The nanobody in this series covered a mostly helical patch on a helix-turn-helix transcriptional regulator from the FCB group. One helix presented an exposed tryptophan and a neighbouring tyrosine, bordered by polar and charged side chains and short loops. All structures here were modelled, and any effect on binding was predicted by computation, never measured.

Target sequence: MEEAYLEKPSLTKREMTILQEIALGRTTPQIAADLGLSPETVKWYRKQMLAKFSATTSAEMVRKAADYRLLQ

Starting nanobody: DVQLVESGGGLVQPGGSLRLSCAYSGSTSSVRPVDWYRQAPGKERELVAGIFFGDPGYADSTNYADSVKGRFTISRDSAKNTVYLQMNSLKPEDTAVYYCNAPAKPGGDIYEYWGQGTQVTVSS

A model of the two together, with the target as the first chain:
Amino acid sequence: MEEAYLEKPSLTKREMTILQEIALGRTTPQIAADLGLSPETVKWYRKQMLAKFSATTSAEMVRKAADYRLLQ
Amino acid sequence: DVQLVESGGGLVQPGGSLRLSCAYSGSTSSVRPVDWYRQAPGKERELVAGIFFGDPGYADSTNYADSVKGRFTISRDSAKNTVYLQMNSLKPEDTAVYYCNAPAKPGGDIYEYWGQGTQVTVSS
């Protein structure tokens, strides 16, 4: 039907930072160490971000983020 | 909105114990991870321990910095909306202001909430 129209997700600065780390292929423990966060907090952020992008995998989320020009 | 309040800090001798509390209030249904950080004078704030609230019927997940493993235990009481940090075998290097932190989305937007901190001093 009207599948081509997608609403661009709004990301916080923290979410943008985590997205960049995911796009680089970093794991949850690596992201946690890089940002000084607990792995559990990083898992929470990843879950919220997957929902925002209507994605079920990080690969799908990264592809959608690239389509929205959210990756630099 | 969410508010975090730490308590239970104080002065204690080496080898002693303290239990810190982090009470969370307000729009608490979105609170899931709660972490303890500490900051000693002249040092960067560092992660101490974290807990992720399990769904009903499931266990919570916990993690600890290497420097506190075996001495500190993070836990919670969901009926009291409180996360605890039990600190045993305290050392002078544990002296710091301890903060609790939680990200949450009470209105759908993510915010990072911090308490005001509670001082722990380990000194003879």

Numbering is sequential along each chain and follows no antibody scheme. At the start, the nanobody's Arg32, Pro33, Phe52, Pro103, Lys105 and Ile110 surrounded the target's Trp44, while Asp35, Tyr37 and Glu112 made polar contacts nearby. Each variant carried mutations in the nanobody and was compared with the template, the best design up to that point.

Pro103 to His, in CDR3, scored about level with the template. Proline had packed against the target's Trp44 and Tyr45, whereas histidine lay against Thr41 and Tyr45 and hydrogen-bonded to the latter. The nanobody's Asp35 and Glu112 lost hydrogen bonds, perhaps cancelling that gain, and the template stayed.

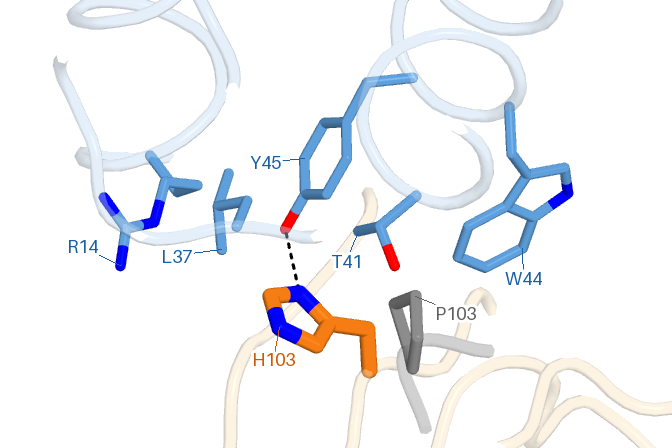
Pro103 to His near the target's Thr41, Trp44 and Tyr45, with the old side chain gray, the new one orange and target residues blue. Each close-up shows one of several predicted models, with close polar atoms joined by dashes; a bond that most other predictions lack is treated as absent in the text.

Tyr58 to Ser, in CDR2, also left the score essentially unchanged. Neither side chain made steady contact with the target, so the aromatic ring appeared dispensable. The mutation was not kept.

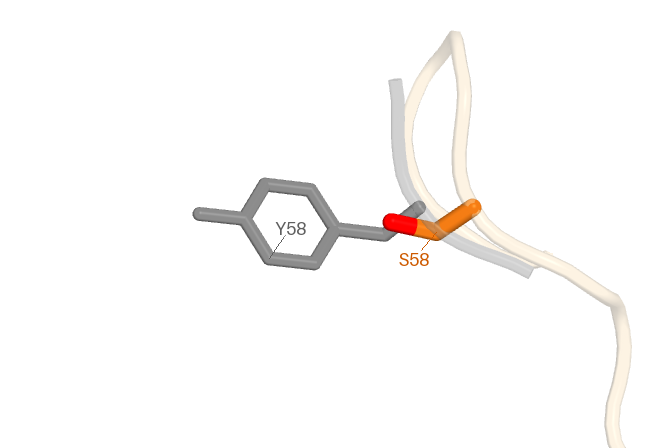
Tyr58 to Ser, with no target residue close enough to draw.

A variant combining Ser30 to Gly, Gly54 to Arg and Asp109 to Asn scored below the template. Arg54 formed a new salt bridge with the target's Glu40, while positions 30 and 109 made little or no contact before or after. The nanobody's Lys105 slipped off the target's Trp44, but the decline could not be assigned to one mutation.

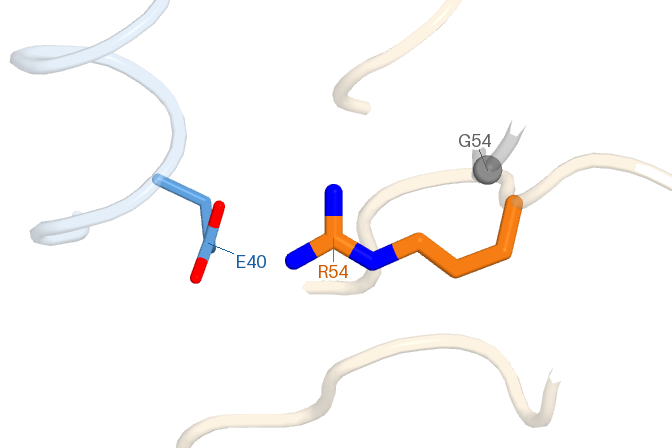
Gly54 to Arg beside the target's Glu40.

With Glu112 to Phe, in CDR3, the score fell far below the template's. Glutamate had formed a salt bridge with the target's Arg14 and a hydrogen bond with Tyr45. Phenylalanine can supply neither, which probably explains why no reliable pose emerged.

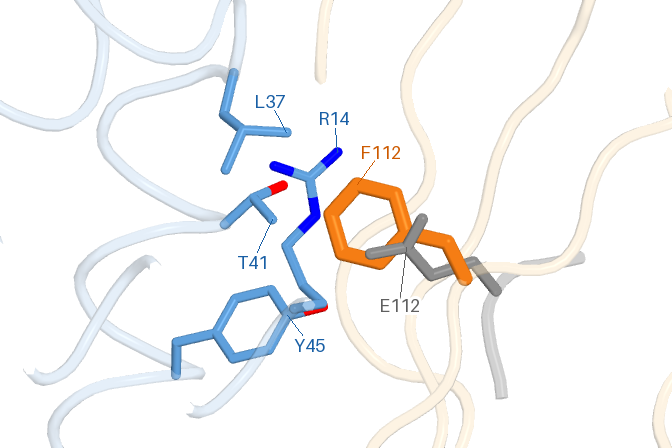
Glu112 to Phe near the target's Arg14 and Tyr45.

Phe52 to Ile, in CDR2, likewise scored far below the template. The phenyl ring had rested against the target's Glu40 and Trp44, and without it the model could not place the nanobody with confidence. A shorter, branched side chain seemed a poor substitute for that flat face.

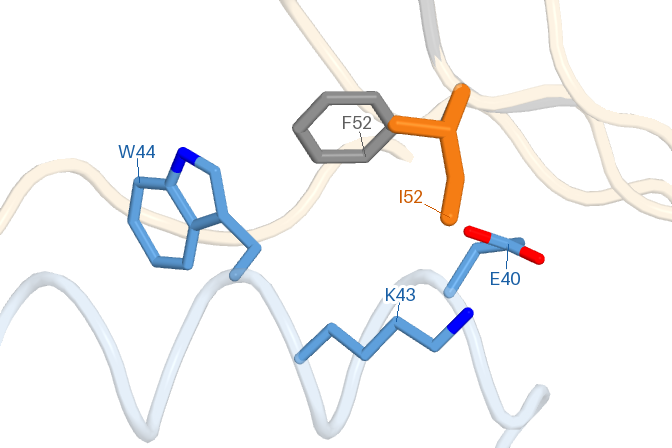
Phe52 to Ile, overlaid on the earlier pose, near the target's Glu40, Lys43 and Trp44.

Shortening Ile110 to Val, in CDR3, gave a score below the template's. Isoleucine had reached the target's Glu15, Trp44, Tyr45 and Gln48, but valine retained only the two aromatics. One carbon less apparently left this recess underfilled.

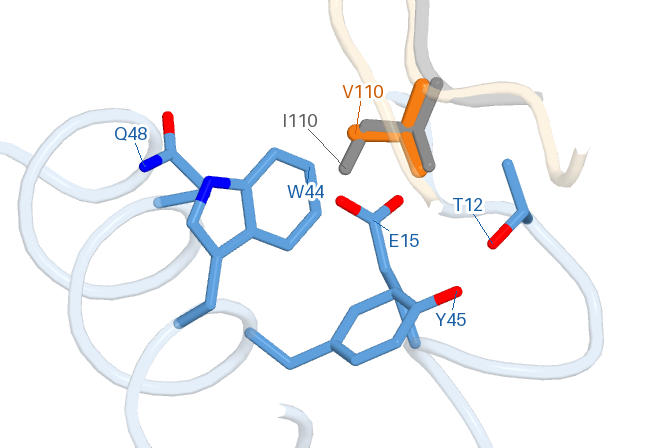
Ile110 to Val among the target's Glu15, Trp44, Tyr45 and Gln48.

Ser30 to Gly together with Pro103 to His scored above the template and replaced it. His103 hydrogen-bonded to the target's Tyr45 and packed against Thr41, Tyr45 and, this time, Trp44. The nanobody's Asp109 gained a salt bridge with the target's Lys52, although it also approached the like-charged Glu15, and Asp35 and Lys105 lost hydrogen bonds. Position 30 still only grazed the target's Trp44. Since histidine alone had been neutral, glycine seemed to help in this pairing, possibly by loosening CDR1.

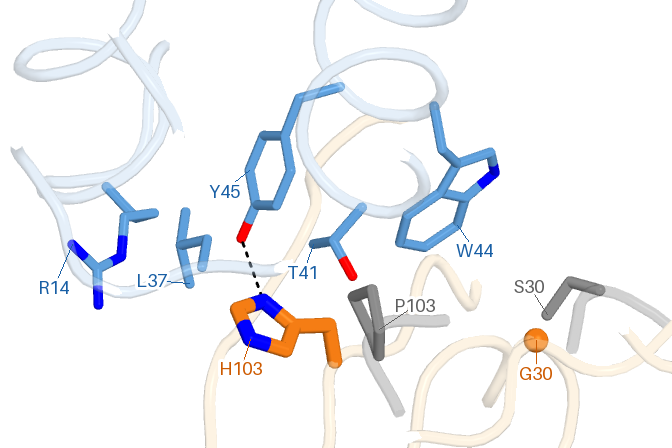
Pro103 to His, made with Ser30 to Gly, near the target's Thr41, Trp44 and Tyr45.

Gly54 to Arg, now on its own, came in below the new template. Where glycine had made no steady contact, arginine merely brushed the target's Glu40, and the nanobody's His103 lost its packing on Trp44. Both Arg54 variants had fared worse, suggesting that reaching for this acid did not repay replacing a flexible glycine.

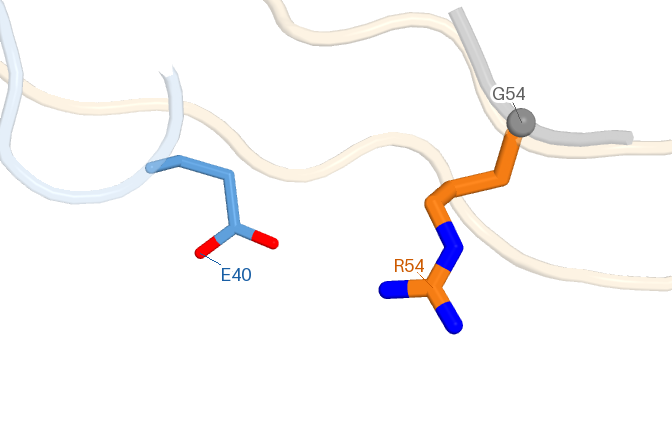
Gly54 to Arg near the target's Glu40.

Asp35 to Tyr, in CDR1, scored far below the template. Aspartate had by then hardly touched the target's Thr41, while tyrosine packed against Leu37 and hydrogen-bonded to Ser38 and Thr41. However, the nanobody's Leu47, His103 and Asp109 each lost a packing contact, so the bulky ring may have pushed the interface out of alignment.

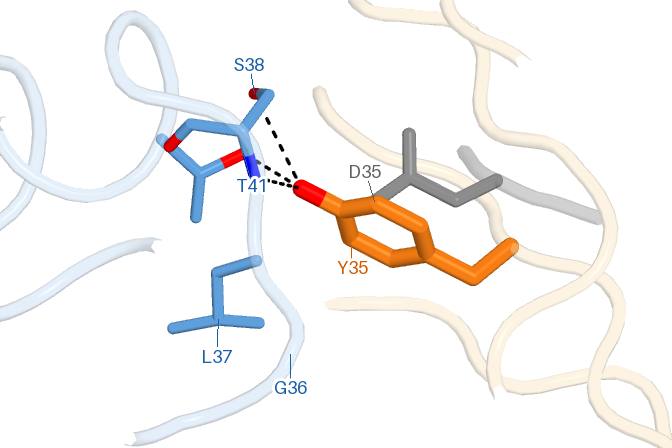
Asp35 to Tyr beside the target's Leu37, Ser38 and Thr41.

Phe52 to Tyr dropped the score far below the template's. No dependable pose remained to compare with phenylalanine's packing on the target's Glu40 and Trp44. The only addition was a hydroxyl, which this site may have accommodated poorly.

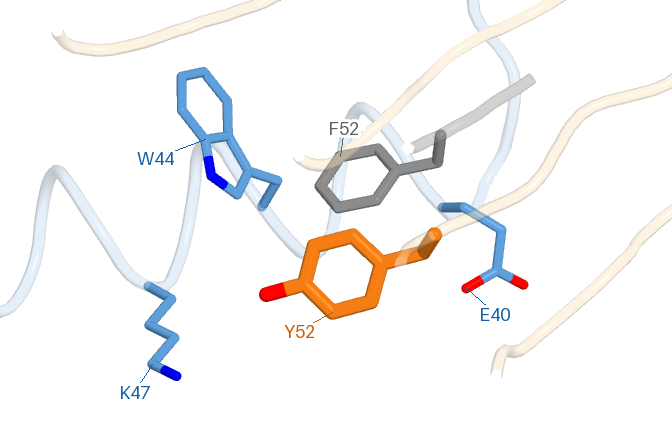
Phe52 to Tyr near the target's Glu40, Trp44 and Lys47.

The variant carrying Tyr111 to Ser, in CDR3, scored below the template. Tyrosine had leaned on the target's Thr12, which serine did not reach. The backbone of the nanobody's Ile110 also lost hydrogen bonds to the target's Thr12 and Glu15, suggesting that the ring had steadied this stretch of loop.

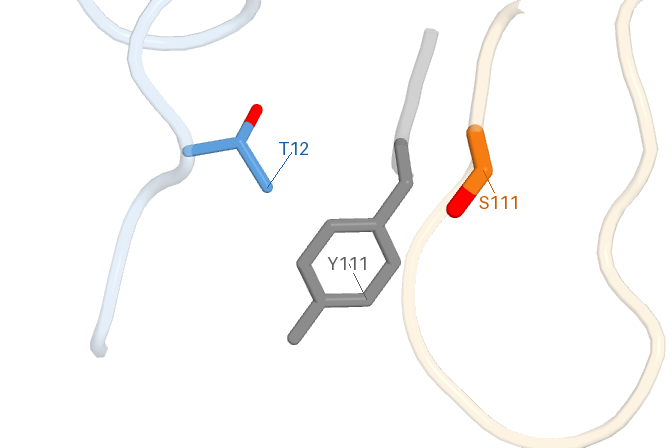
Tyr111 to Ser beside the target's Thr12.

Asp35 to Thr with Ile110 to Arg landed far below the template. The nanobody adopted a different pose, with Thr35 grazing the target's Trp44 and Gln48, and Arg110 lying against Ala51 and Ser54. A long, charged side chain plausibly did not suit isoleucine's recess, though neither mutation was tested alone.

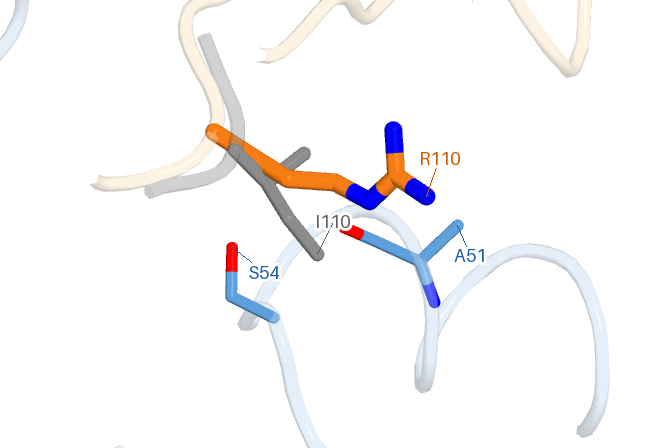
Ile110 to Arg near the target's Ala51 and Ser54, with the old nanobody overlaid on the variant's pose.

His103 to Phe scored far below the template. Phenylalanine kept the packing on the target's Thr41, Trp44 and Tyr45 and added Leu37, but could not hydrogen-bond to Tyr45. The nanobody's Ile110 backbone bonds and Tyr111 contact also disappeared. Proline had managed without that hydrogen bond, so the larger ring's effect on the loop may have mattered too.

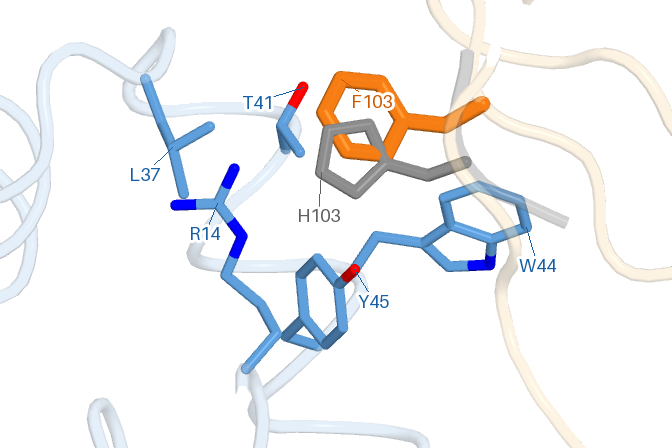
His103 to Phe among the target's Leu37, Thr41, Trp44 and Tyr45.

Combining Arg32 to Ala, Asp109 to Glu and Ile110 to Lys put the score far below the template's. The pose became too uncertain to read. The mutations had removed a side chain from the target's Trp44, lengthened an acid near Glu15 and put a charge in place of a hydrophobic anchor, and any of these could have contributed.

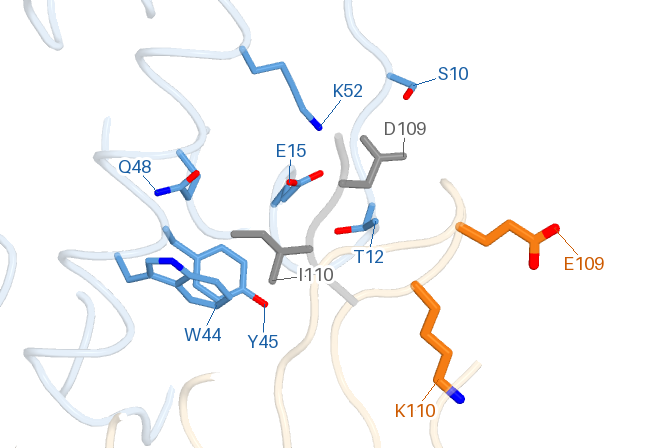
Ile110 to Lys and Asp109 to Glu, overlaid on the earlier pose, near the target's Glu15, Trp44 and Lys52.

Phe52 to Tyr, Gly108 to Tyr and Ile110 to Thr together scored far below the template. Tyr52 retained the packing on the target's Glu40 and Trp44. Tyr108 traded glycine's backbone bond to the target's Lys52 for contacts with Ser10 and Lys52, and Thr110 hydrogen-bonded to Glu15 but lacked isoleucine's backbone bonds. The shares could not be separated, although Tyr52 alone had already been costly.

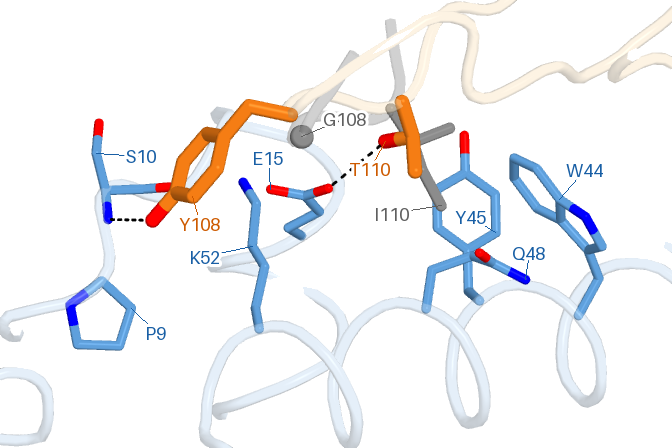
Ile110 to Thr and Gly108 to Tyr near the target's Ser10, Glu15, Tyr45 and Lys52.

Tyr58 to Ser, Lys105 to Leu and Asp109 to Asn together scored above the template, and all three were carried forward. Ser58 remained out of contact, and Leu105 packed on the target's Trp44 and Gln48 as lysine had, but without a charge. Asn109 kept the contacts with the target's Ser10 and Thr12, exchanged the Lys52 salt bridge for a hydrogen bond and removed the like-charge pairing with Glu15. Either CDR3 mutation offered a plausible benefit, but neither was isolated.

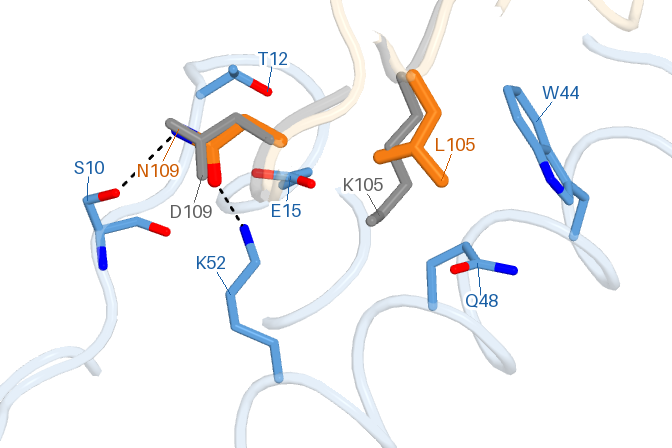
Asp109 to Asn and Lys105 to Leu near the target's Ser10, Glu15, Trp44, Gln48 and Lys52.

Pro106 to Arg, in CDR3, scored above that template and was adopted. Neither residue touched the target steadily, so the contacts did not explain the gain.

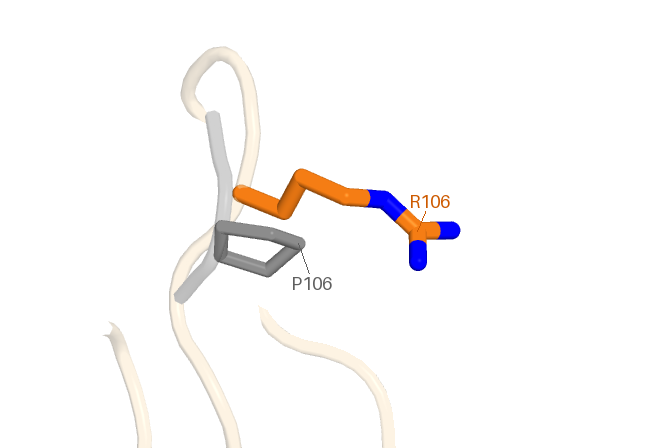
Pro106 to Arg, with no target residue near enough to show.

A variant with Arg32 to Ser, His103 to Tyr and Asn109 to Phe scored far below the template. It yielded no trustworthy pose. All three original residues had been in the interface, against the target's Trp44, Tyr45 and Lys52 respectively, so no single mutation could be blamed.

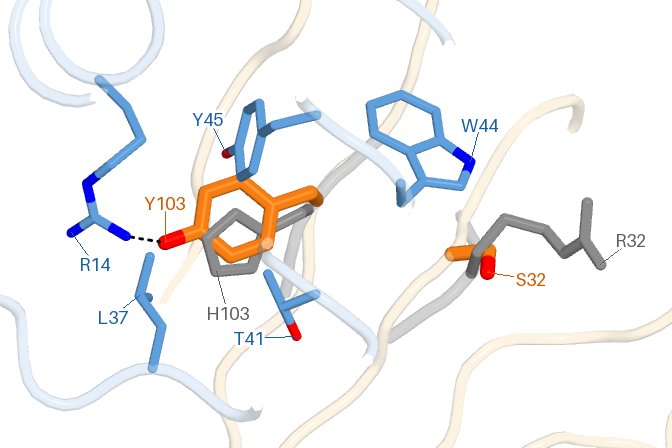
His103 to Tyr and Arg32 to Ser near the target's Thr41, Trp44 and Tyr45.

Phe52 to Glu with Ala104 to Phe fell far below the template. Glu52 still touched the target's Trp44 but no longer Glu40, and position 104 only skimmed Trp44 before and after. Losing the ring and placing an acid near the target's Glu40 probably hurt, although the mutations were not separated.

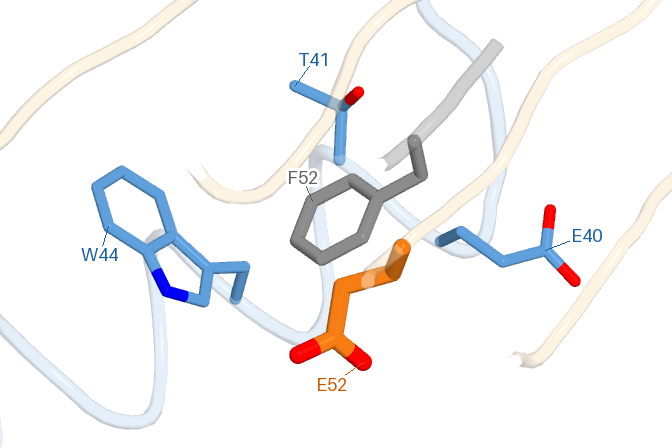
Phe52 to Glu near the target's Glu40, Thr41 and Trp44.

The best design overall carried Ser30 to Gly, Tyr58 to Ser, Pro103 to His, Lys105 to Leu, Pro106 to Arg and Asp109 to Asn. It scored far above the starting nanobody, with a confidently predicted interface.

Final nanobody: DVQLVESGGGLVQPGGSLRLSCAYSGSTSGVRPVDWYRQAPGKERELVAGIFFGDPGSADSTNYADSVKGRFTISRDSAKNTVYLQMNSLKPEDTAVYYCNAHALRGGNIYEYWGQGTQVTVSS

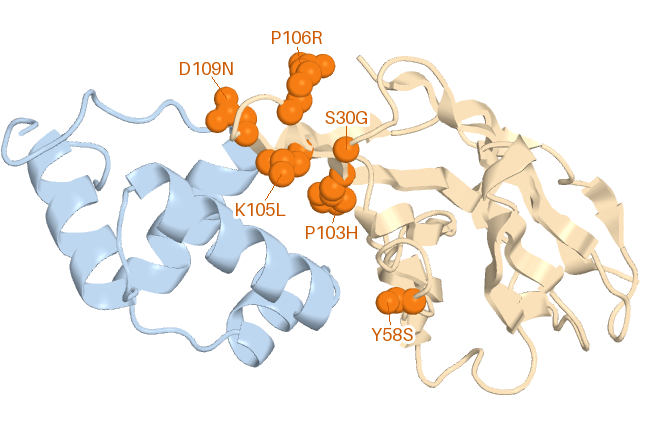
The final complex, with the target pale blue, the nanobody pale orange and side chains differing from the start as orange spheres.

The predictions favored a nanobody that enclosed the target's Trp44 and Tyr45 with closely fitted side chains: phenylalanine at 52, isoleucine at 110 and histidine at 103, the last alongside Gly30. The nanobody's Arg32, Pro33 and Leu105 completed that packing. At the polar rim, they favored Glu112 opposite the target's Arg14, Tyr111 against Thr12, and a CDR3 backbone able to hydrogen-bond to Thr12, Glu15 and Lys52. A neutral Asn109 also fitted there, though its support came only from a combined variant.

The predictions argued against the replacements tried at nanobody positions 52 and 110, even conservative ones, against larger rings at 35 or 103, against arginine at 54, and against losing the acid at 112 or the ring at 111. New contacts tended not to pay when they came at the expense of those already holding CDR3 against the target.